Biochemist: The target is a LIM zinc-binding domain-containing protein from Heteroderinae: MSMNFGSGGTSPNAKCEICEAEVKPSEKLVVEKHTMHSKCFKCAFCDVKLSVGACAMEPYLLPRYGPLFFCTDHMLTPPAQKKEQIIKKGYKEKGKKRA

The starting antibody Fv, numbered sequentially along each chain, is: VH: EVQLLESGGGLVQPGGSLRLSCAASGFTLSSYKMAWVRQAPGKGLEWVSLLLRRLGLKYYADSVKGRFTISRDNSKNTLFLQMNRLRVEDTAVYFCVRLNSGRLNPLDLWGRGTLVTVSS VL: DIQMTQSPSTLSASVGDRVTMTCRASQTIYNFLAWYQQKPGKAPKLLIYQASSLESGIPSRFSGSGSGTEFTLTISSLQPDDVATYYCQQSFQLLTFGLGTKVEIK

The predicted pose of the binder on its target:
């Protein structure tokens, strides 16, 4: 029943949808069907720790950057400015490791 | 006890400027996200500008961007809206509003509004 | 941009009737939805926050329901004091209001 035990994907350990690194069972959090490290569940804009029910995922960013969440302050930021900030902070587009 | 009071509305020619003030009492204005919402005569509500608590972030509706500036003076517990290059379509009652972060940002406190009329 | 569509634009009912109005978002806003009542010449007043939570001091005949994209405001027994325009408003991404539902007594 608990979300933080072992199995969350198709591999021995799941991948964090925020940072794309391996998620060990003790680190695992699932929010809105997205698997991540509990430490990665923070506002993508300002890094404040988030709580379920007091944040919002930005749908504009989902296709290219994955499920990034924003606190009750920064969820109100226009989508284009959210994008500018996450790029400044070093977030990469999903799959941009090639070439 | 807890209230917002707008002032500074009036009649102005197109291209003119006005500065709206919103005095807050019974709470510390800088502890809250604040906004301006307007309502043209006979029309619905439209958000105009938003001021976040942290980082001094300010946002504007596309219809007013570049012409309006939201600001606050914490020593006077007062929010401002500087309106430049006013247009006829800016005619509206302007409300100062407070957001409640703990309730997912409803507008839990409204001023009485101040009328801005832009007419030649 | 998140669009909020309210229906109906005008609603006529008799005192004592159950009144229902809807608000639809163009994308999920989860429960980041508030309802306001506005009478002519007055500022809007918060009725419902988080889609279904009743604001302090608001009569219990008002209730809200829904999540995601579909939301409903219900007045269980319409009173003369409830003649007003009702607005929904999302706070998921900036702030967007619906165009309002005007409630009248027949």
């Amino acid at each position: 029943m608990s979300m933080n035990f072992g199995s969350g994907g198709t591999s021995p350990n799941a991948k964090c949808e925020i940072c794309e690194a391996e998620v060990k069972p003790s680190e695992k959090l699932v929010v809105e069907k997205h698997t991540m490290h509990s430490k990665c569940f923070k506002c993508a804009f300002c890094d404040v720790k988030l709580s379920v029910g007091a944040c919002a995922m930005e749908p504009y960013l989902l296709p290219r950057y994955g499920p990034l969440f924003f606190c009750t302050d920064h969820m109100l930021t226009p989508p284009a400015q959210k994008k500018e900030q996450i790029i400044k902070k070093g977030y990469k587009e999903k799959g941009k490791k090639r070439a | 006890e807890v209230q917002l009071l707008e002032s500074g509305g009036g009649l102005v020619q197109p291209g003119g400027s006005l500065r709206l003030s919103c005095a807050a009492s019974g709470f510390t204005l800088s502890s809250y996200k604040m906004a301006w919402v307007r309502q043209a005569p006979g029309k619905g509500l439209e958000w105009v500008s938003l001021l976040l608590r942290r980082l001094g972030l300010k946002y504007y509706a596309d219809s007013v961007k570049g012409r309006f500036t939201i600001s606050r003076d914490n020593s006077k517990n007062t929010l401002f809206l500087q309106m430049n290059r006013l247009r006829v379509e800016d005619t509206a009652v302007y409300f100062c509003v407070r957001l409640n972060s703990g309730r997912l940002n409803p507008l839990d406190l409204w001023g009485r509004g101040t009328l801005v009329t832009v007419s030649s | 941009d998140i669009q909020m569509t309210q229906s109906p634009s005008t609603l006529s009912a008799s005192v004592g009737d159950r009144v229902t109005m809807t608000c639809r978002a163009s994308q999920t806003i989860y429960n980041f939805l508030a309802w306001y009542q506005q009478k002519p010449g007055k500022a809007p007043k918060l009725l419902i926050y988080q889609a279904s939570s009743l604001e302090s001091g608001i009569p219990s005949r008002f209730s809200g329901s829904g999540s995601g994209t579909e939301f409903t405001l219900t007045i269980s027994s319409l009173q003369p004091d409830d003649v007003a325009t009702y607005y929904c408003q999302q706070s998921f991404q900036l702030l967007t209001f619906g165009l309002g539902t005007k409630v009248e007594i027949k």

How does it sit?

Structural biologist: All structures and binding effects here are computed, not measured. Heavy-chain K33, R53 and R54 form salt bridges with target D73, and nearby side chains cover target F45 and L76 to P78. The light chain reaches target E32, A56, E58, P59, M75, P78 and P79.

Biochemist: Each step builds on the best design so far. Heavy-chain L55 rests against target F45. Does L55Y make the association less stable?

Structural biologist: No, predicted stability is about the same. Tyrosine makes no lasting contact, so the leucine's packing seems dispensable.

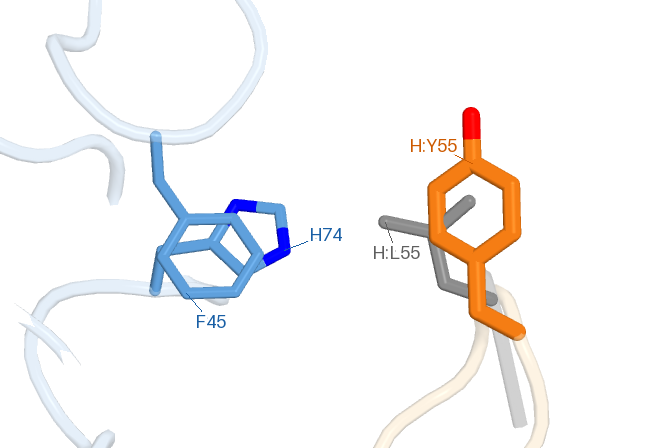
Heavy-chain L55Y near target F45 and H74, with the old side chain gray, the new one orange and target residues blue. Each close-up shows one of several predicted models, with close polar atoms joined by dashes; the text goes by what most predictions agree on, which may be fewer bonds.

Biochemist: Heavy-chain S101 grazes target T72 and D73. Claim: S101F binds better. Agree or disagree?

Structural biologist: Disagree; it is predicted to bind far worse. No reliable pose emerges. Perhaps the ring cannot fit this polar spot.

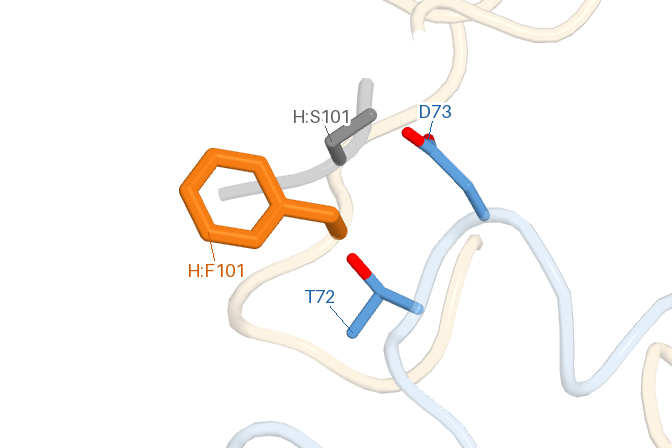
Heavy-chain S101F beside target T72 and D73.

Biochemist: Light-chain Y30 packs against target E32 and hydrogen-bonds to it. What happens to binding with Y30N?

Structural biologist: Predicted binding goes up, so we keep the mutation. Asparagine retains the hydrogen bond without the packing. A compact polar group may suit the charged glutamate better than a ring.

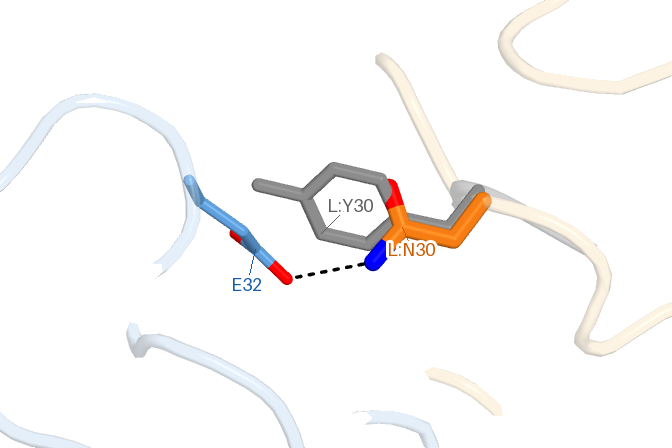
Light-chain Y30N beside target E32.

Biochemist: In this design, heavy-chain R54 no longer holds a steady contact. Any binding penalty from R54L?

Structural biologist: None predicted, and no bonus either. Leucine also finds no partner, suggesting that this charge is not essential.

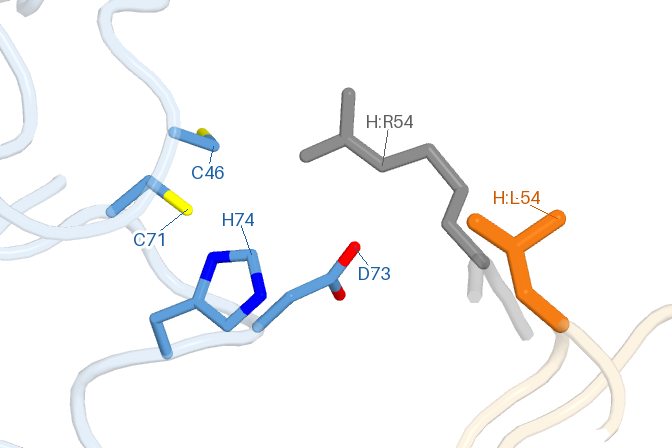
Heavy-chain R54L near target C46, C71, D73 and H74.

Biochemist: Light-chain L94 lies against target P78. Is L94Q affinity-enhancing, reducing or neutral?

Structural biologist: Neutral, by prediction. Glutamine covers the same proline, probably with the nonpolar part of its side chain.

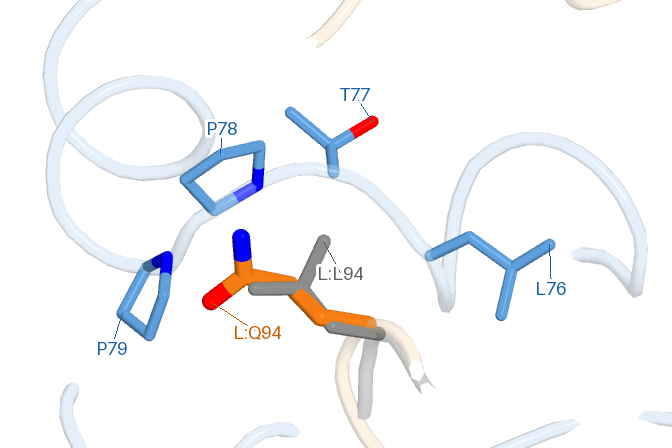
Light-chain L94Q beside target L76 to P79.

Biochemist: Heavy-chain L55 now lacks a stable contact. Say we engineer in L55T. Gain, loss or no real change?

Structural biologist: No real change in computed binding. Threonine just brushes target H74, and light-chain N30 loses its hydrogen bond to target E32. Neither seems to matter much.

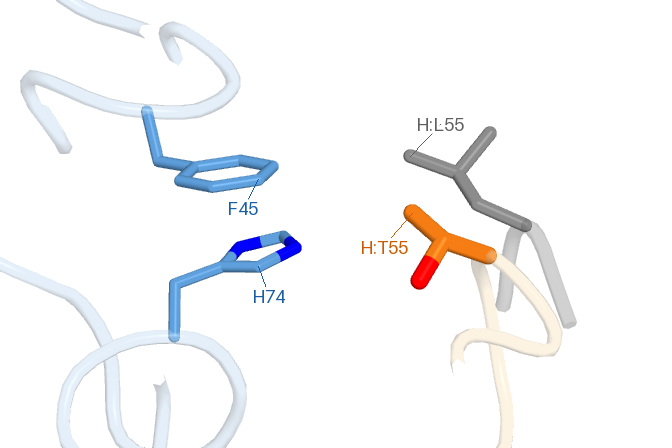
Heavy-chain L55T near target F45 and H74.

Biochemist: Heavy-chain L50 packs against target L76. Does L50Y destabilize the complex?

Structural biologist: Yes, the modelled association becomes less stable. Tyrosine still touches target L76 and even hydrogen-bonds to its backbone. The contacts don't explain the loss, though crowding could.

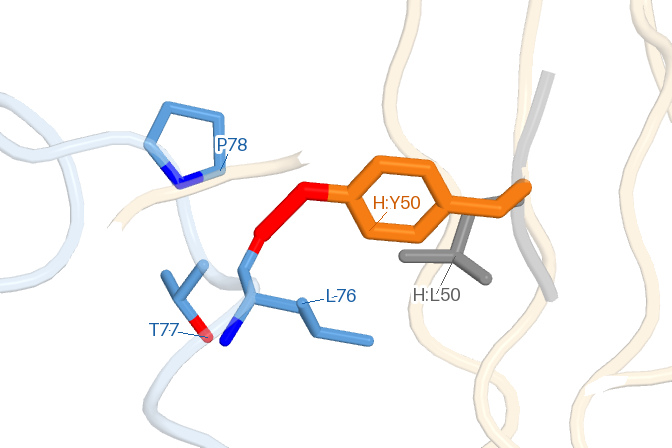
Heavy-chain L50Y beside target L76, T77 and P78.

Biochemist: Back to light-chain L94, on target P78. Would you agree that L94F makes a better binder?

Structural biologist: No, it is predicted to bind worse. Phenylalanine reaches both target P78 and P79, but a rigid ring may fit less comfortably than leucine or glutamine.

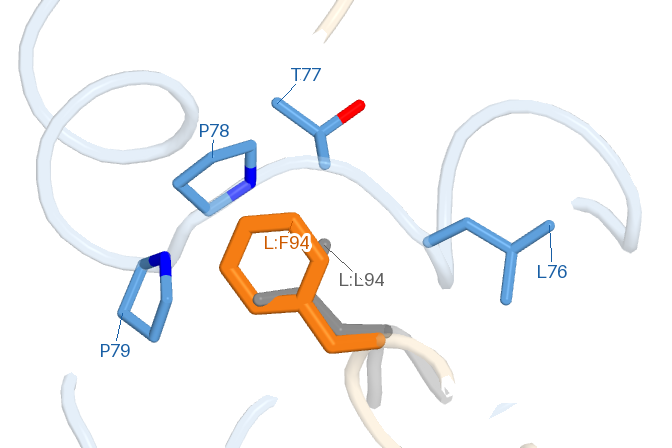
Light-chain L94F beside target L76 to P79.

Biochemist: Neither heavy-chain L55 nor R103 touches the target consistently. What happens with L55G/R103G?

Structural biologist: Predicted binding rises, and both mutations carry forward. Neither glycine makes a steady contact, but light-chain L94 gains a backbone-to-backbone hydrogen bond with target L76. Less bulk or greater flexibility may let the loops settle; we cannot credit either mutation alone.

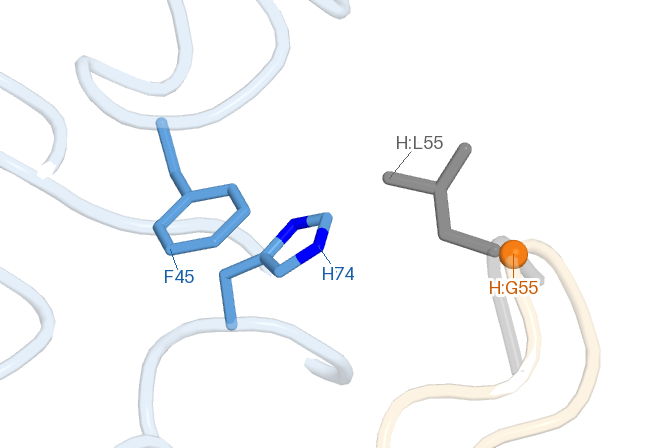
Heavy-chain L55G near target F45 and H74.

Biochemist: Heavy-chain K33 packs against target D73 and L76, forming a salt bridge with the aspartate. Light-chain Q93 hydrogen-bonds to target E58 and touches P79. Any penalty from K33Y/Q93F?

Structural biologist: Yes, a large predicted penalty. The variant has no trustworthy pose. Rings replace the polar partners of two acidic residues, a plausible cause, but their separate effects are unknown.

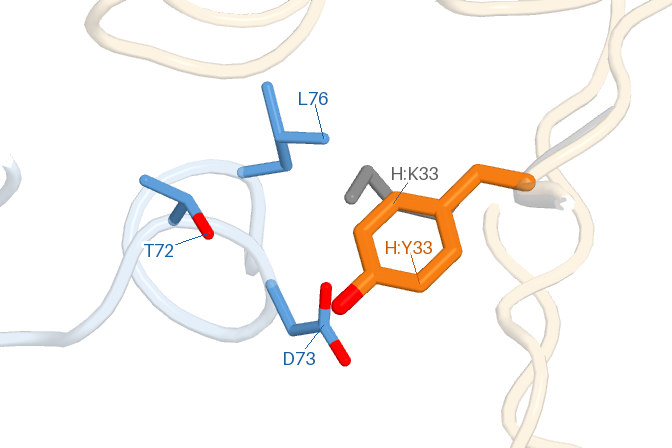
Heavy-chain K33Y near target T72, D73 and L76, with the variant laid onto the earlier design's pose.

Biochemist: How would you categorise heavy-chain K33N, replacing that same lysine on target D73 and L76?

Structural biologist: Strongly affinity-enhancing in the predictions, so it joins the best design so far. Asparagine hydrogen-bonds to target D73 and still touches L76. Heavy-chain L52 and L99 now pack against that leucine too, while heavy-chain Y59 loses target Q81. The shorter side chain probably lets the hydrophobic residues close in while still satisfying the aspartate.

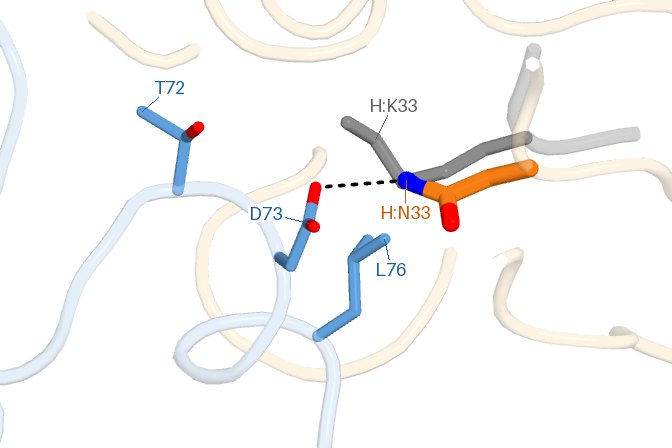
Heavy-chain K33N beside target T72, D73 and L76.

Biochemist: Heavy-chain N105 hydrogen-bonds to the backbone of target T72 and touches L76. Gain or loss from N105Q?

Structural biologist: No real change is predicted. Glutamine keeps both contacts and adds a hydrogen bond to target D73; it and light-chain F32 also pack against target T72. Why these additions bring no benefit is unclear.

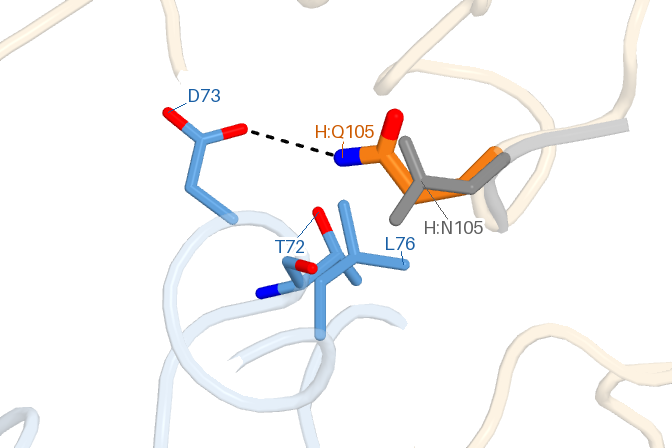
Heavy-chain N105Q beside target T72, D73 and L76.

Biochemist: Light-chain L94 now has its backbone bond to target L76 as well as packing on P78. Does L94V weaken the association?

Structural biologist: No, computed stability is about the same. Valine still covers target P78, and the backbone bond shifts to target M75, which light-chain F92 stops touching. Heavy-chain R54, heavy-chain Y59 and light-chain N30 regain target D73, Q81 and E32, respectively. A smaller side chain appears sufficient here.

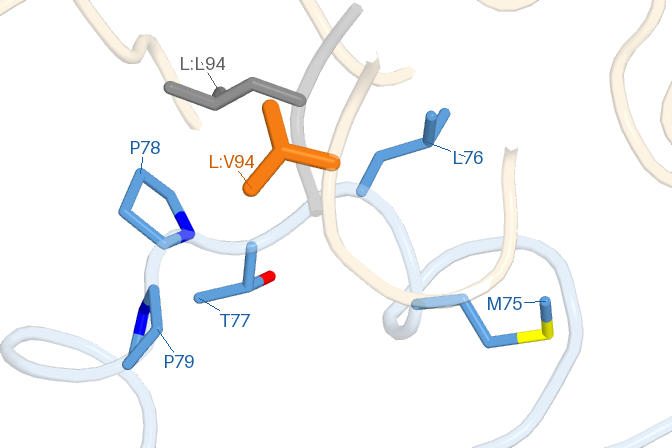
Light-chain L94V beside target M75 to P79.

Biochemist: Heavy-chain L57 packs against target F45, and light-chain F92 against target A56, P59 and M75. Claim: L57T/F92M binds better. Agree?

Structural biologist: Disagree; predicted binding is far worse. Threonine loses target F45, methionine keeps target A56 and P59 but loses M75, and light-chain L94 loses its backbone bond. Contacts gained with target Q81, E32 and C55 don't compensate. Reduced hydrophobic packing is a likely cause, though either mutation could be responsible.

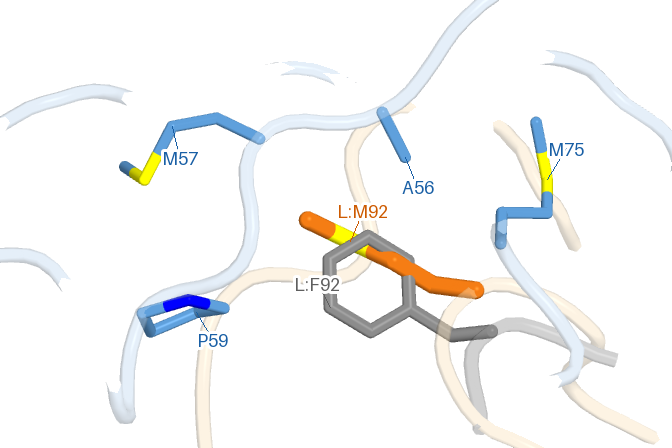
Light-chain F92M beside target A56, M57, P59 and M75.

Biochemist: Light-chain Q93 hydrogen-bonds to target E58 and rests on P79. What happens with Q93L?

Structural biologist: Predicted binding goes down. Leucine keeps the proline contact but cannot hydrogen-bond to the glutamate, which probably explains the loss. Heavy-chain L99 also slips off target L76.

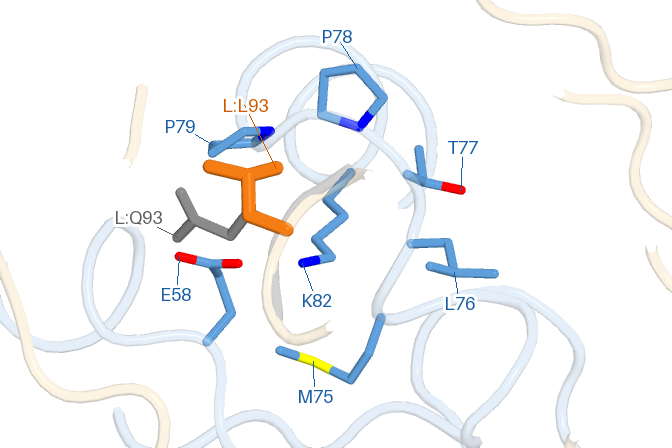
Light-chain Q93L near target E58, M75 to P79, and K82.

Biochemist: Which design is best overall?

Structural biologist: The one with light-chain Y30N and heavy-chain K33N/L55G/R103G, predicted to bind far better than the start: VH: EVQLLESGGGLVQPGGSLRLSCAASGFTLSSYNMAWVRQAPGKGLEWVSLLLRRGGLKYYADSVKGRFTISRDNSKNTLFLQMNRLRVEDTAVYFCVRLNSGGLNPLDLWGRGTLVTVSS VL: DIQMTQSPSTLSASVGDRVTMTCRASQTINNFLAWYQQKPGKAPKLLIYQASSLESGIPSRFSGSGSGTEFTLTISSLQPDDVATYYCQQSFQLLTFGLGTKVEIK

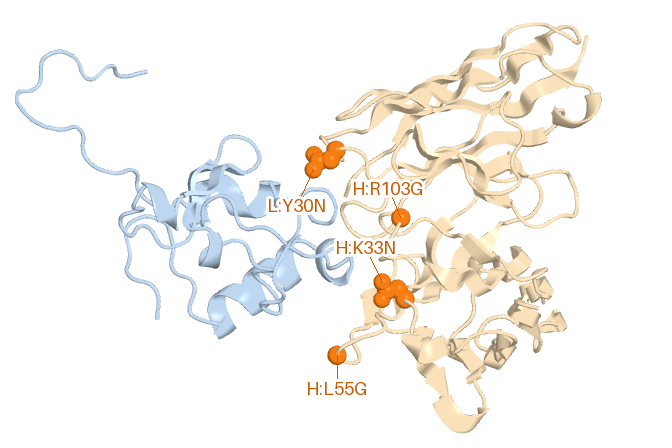
The final complex, with the target pale blue, the binder pale orange and side chains that differ from the start as orange spheres.

Biochemist: So what does this target want?

Structural biologist: The predictions favor polar partners around target D73 and close hydrophobic packing around target L76. Heavy-chain N33 serves both. Heavy-chain R53, R54 and S101 also engage the aspartate, although R54 looks replaceable. Heavy-chain L50, L52 and L99 surround the leucine, while heavy-chain N105 bonds to the target T72 backbone and heavy-chain Y59 holds target T77 and P78.

They also favor a hydrogen-bond donor at light-chain 93 for target E58, and a modest side chain at light-chain 94 over target P78. Asparagine is preferred to tyrosine at light-chain 30, though its bond to target E32 is absent from the final model. The glycines at heavy-chain 55 and 103 are supported as a pair.

On these predictions, avoid aromatic rings at heavy-chain 50 and 101 and light-chain 94, or together at heavy-chain 33 and light-chain 93. Avoid giving up both heavy-chain L57 and light-chain F92, which cover target F45 and the patch of A56, P59 and M75.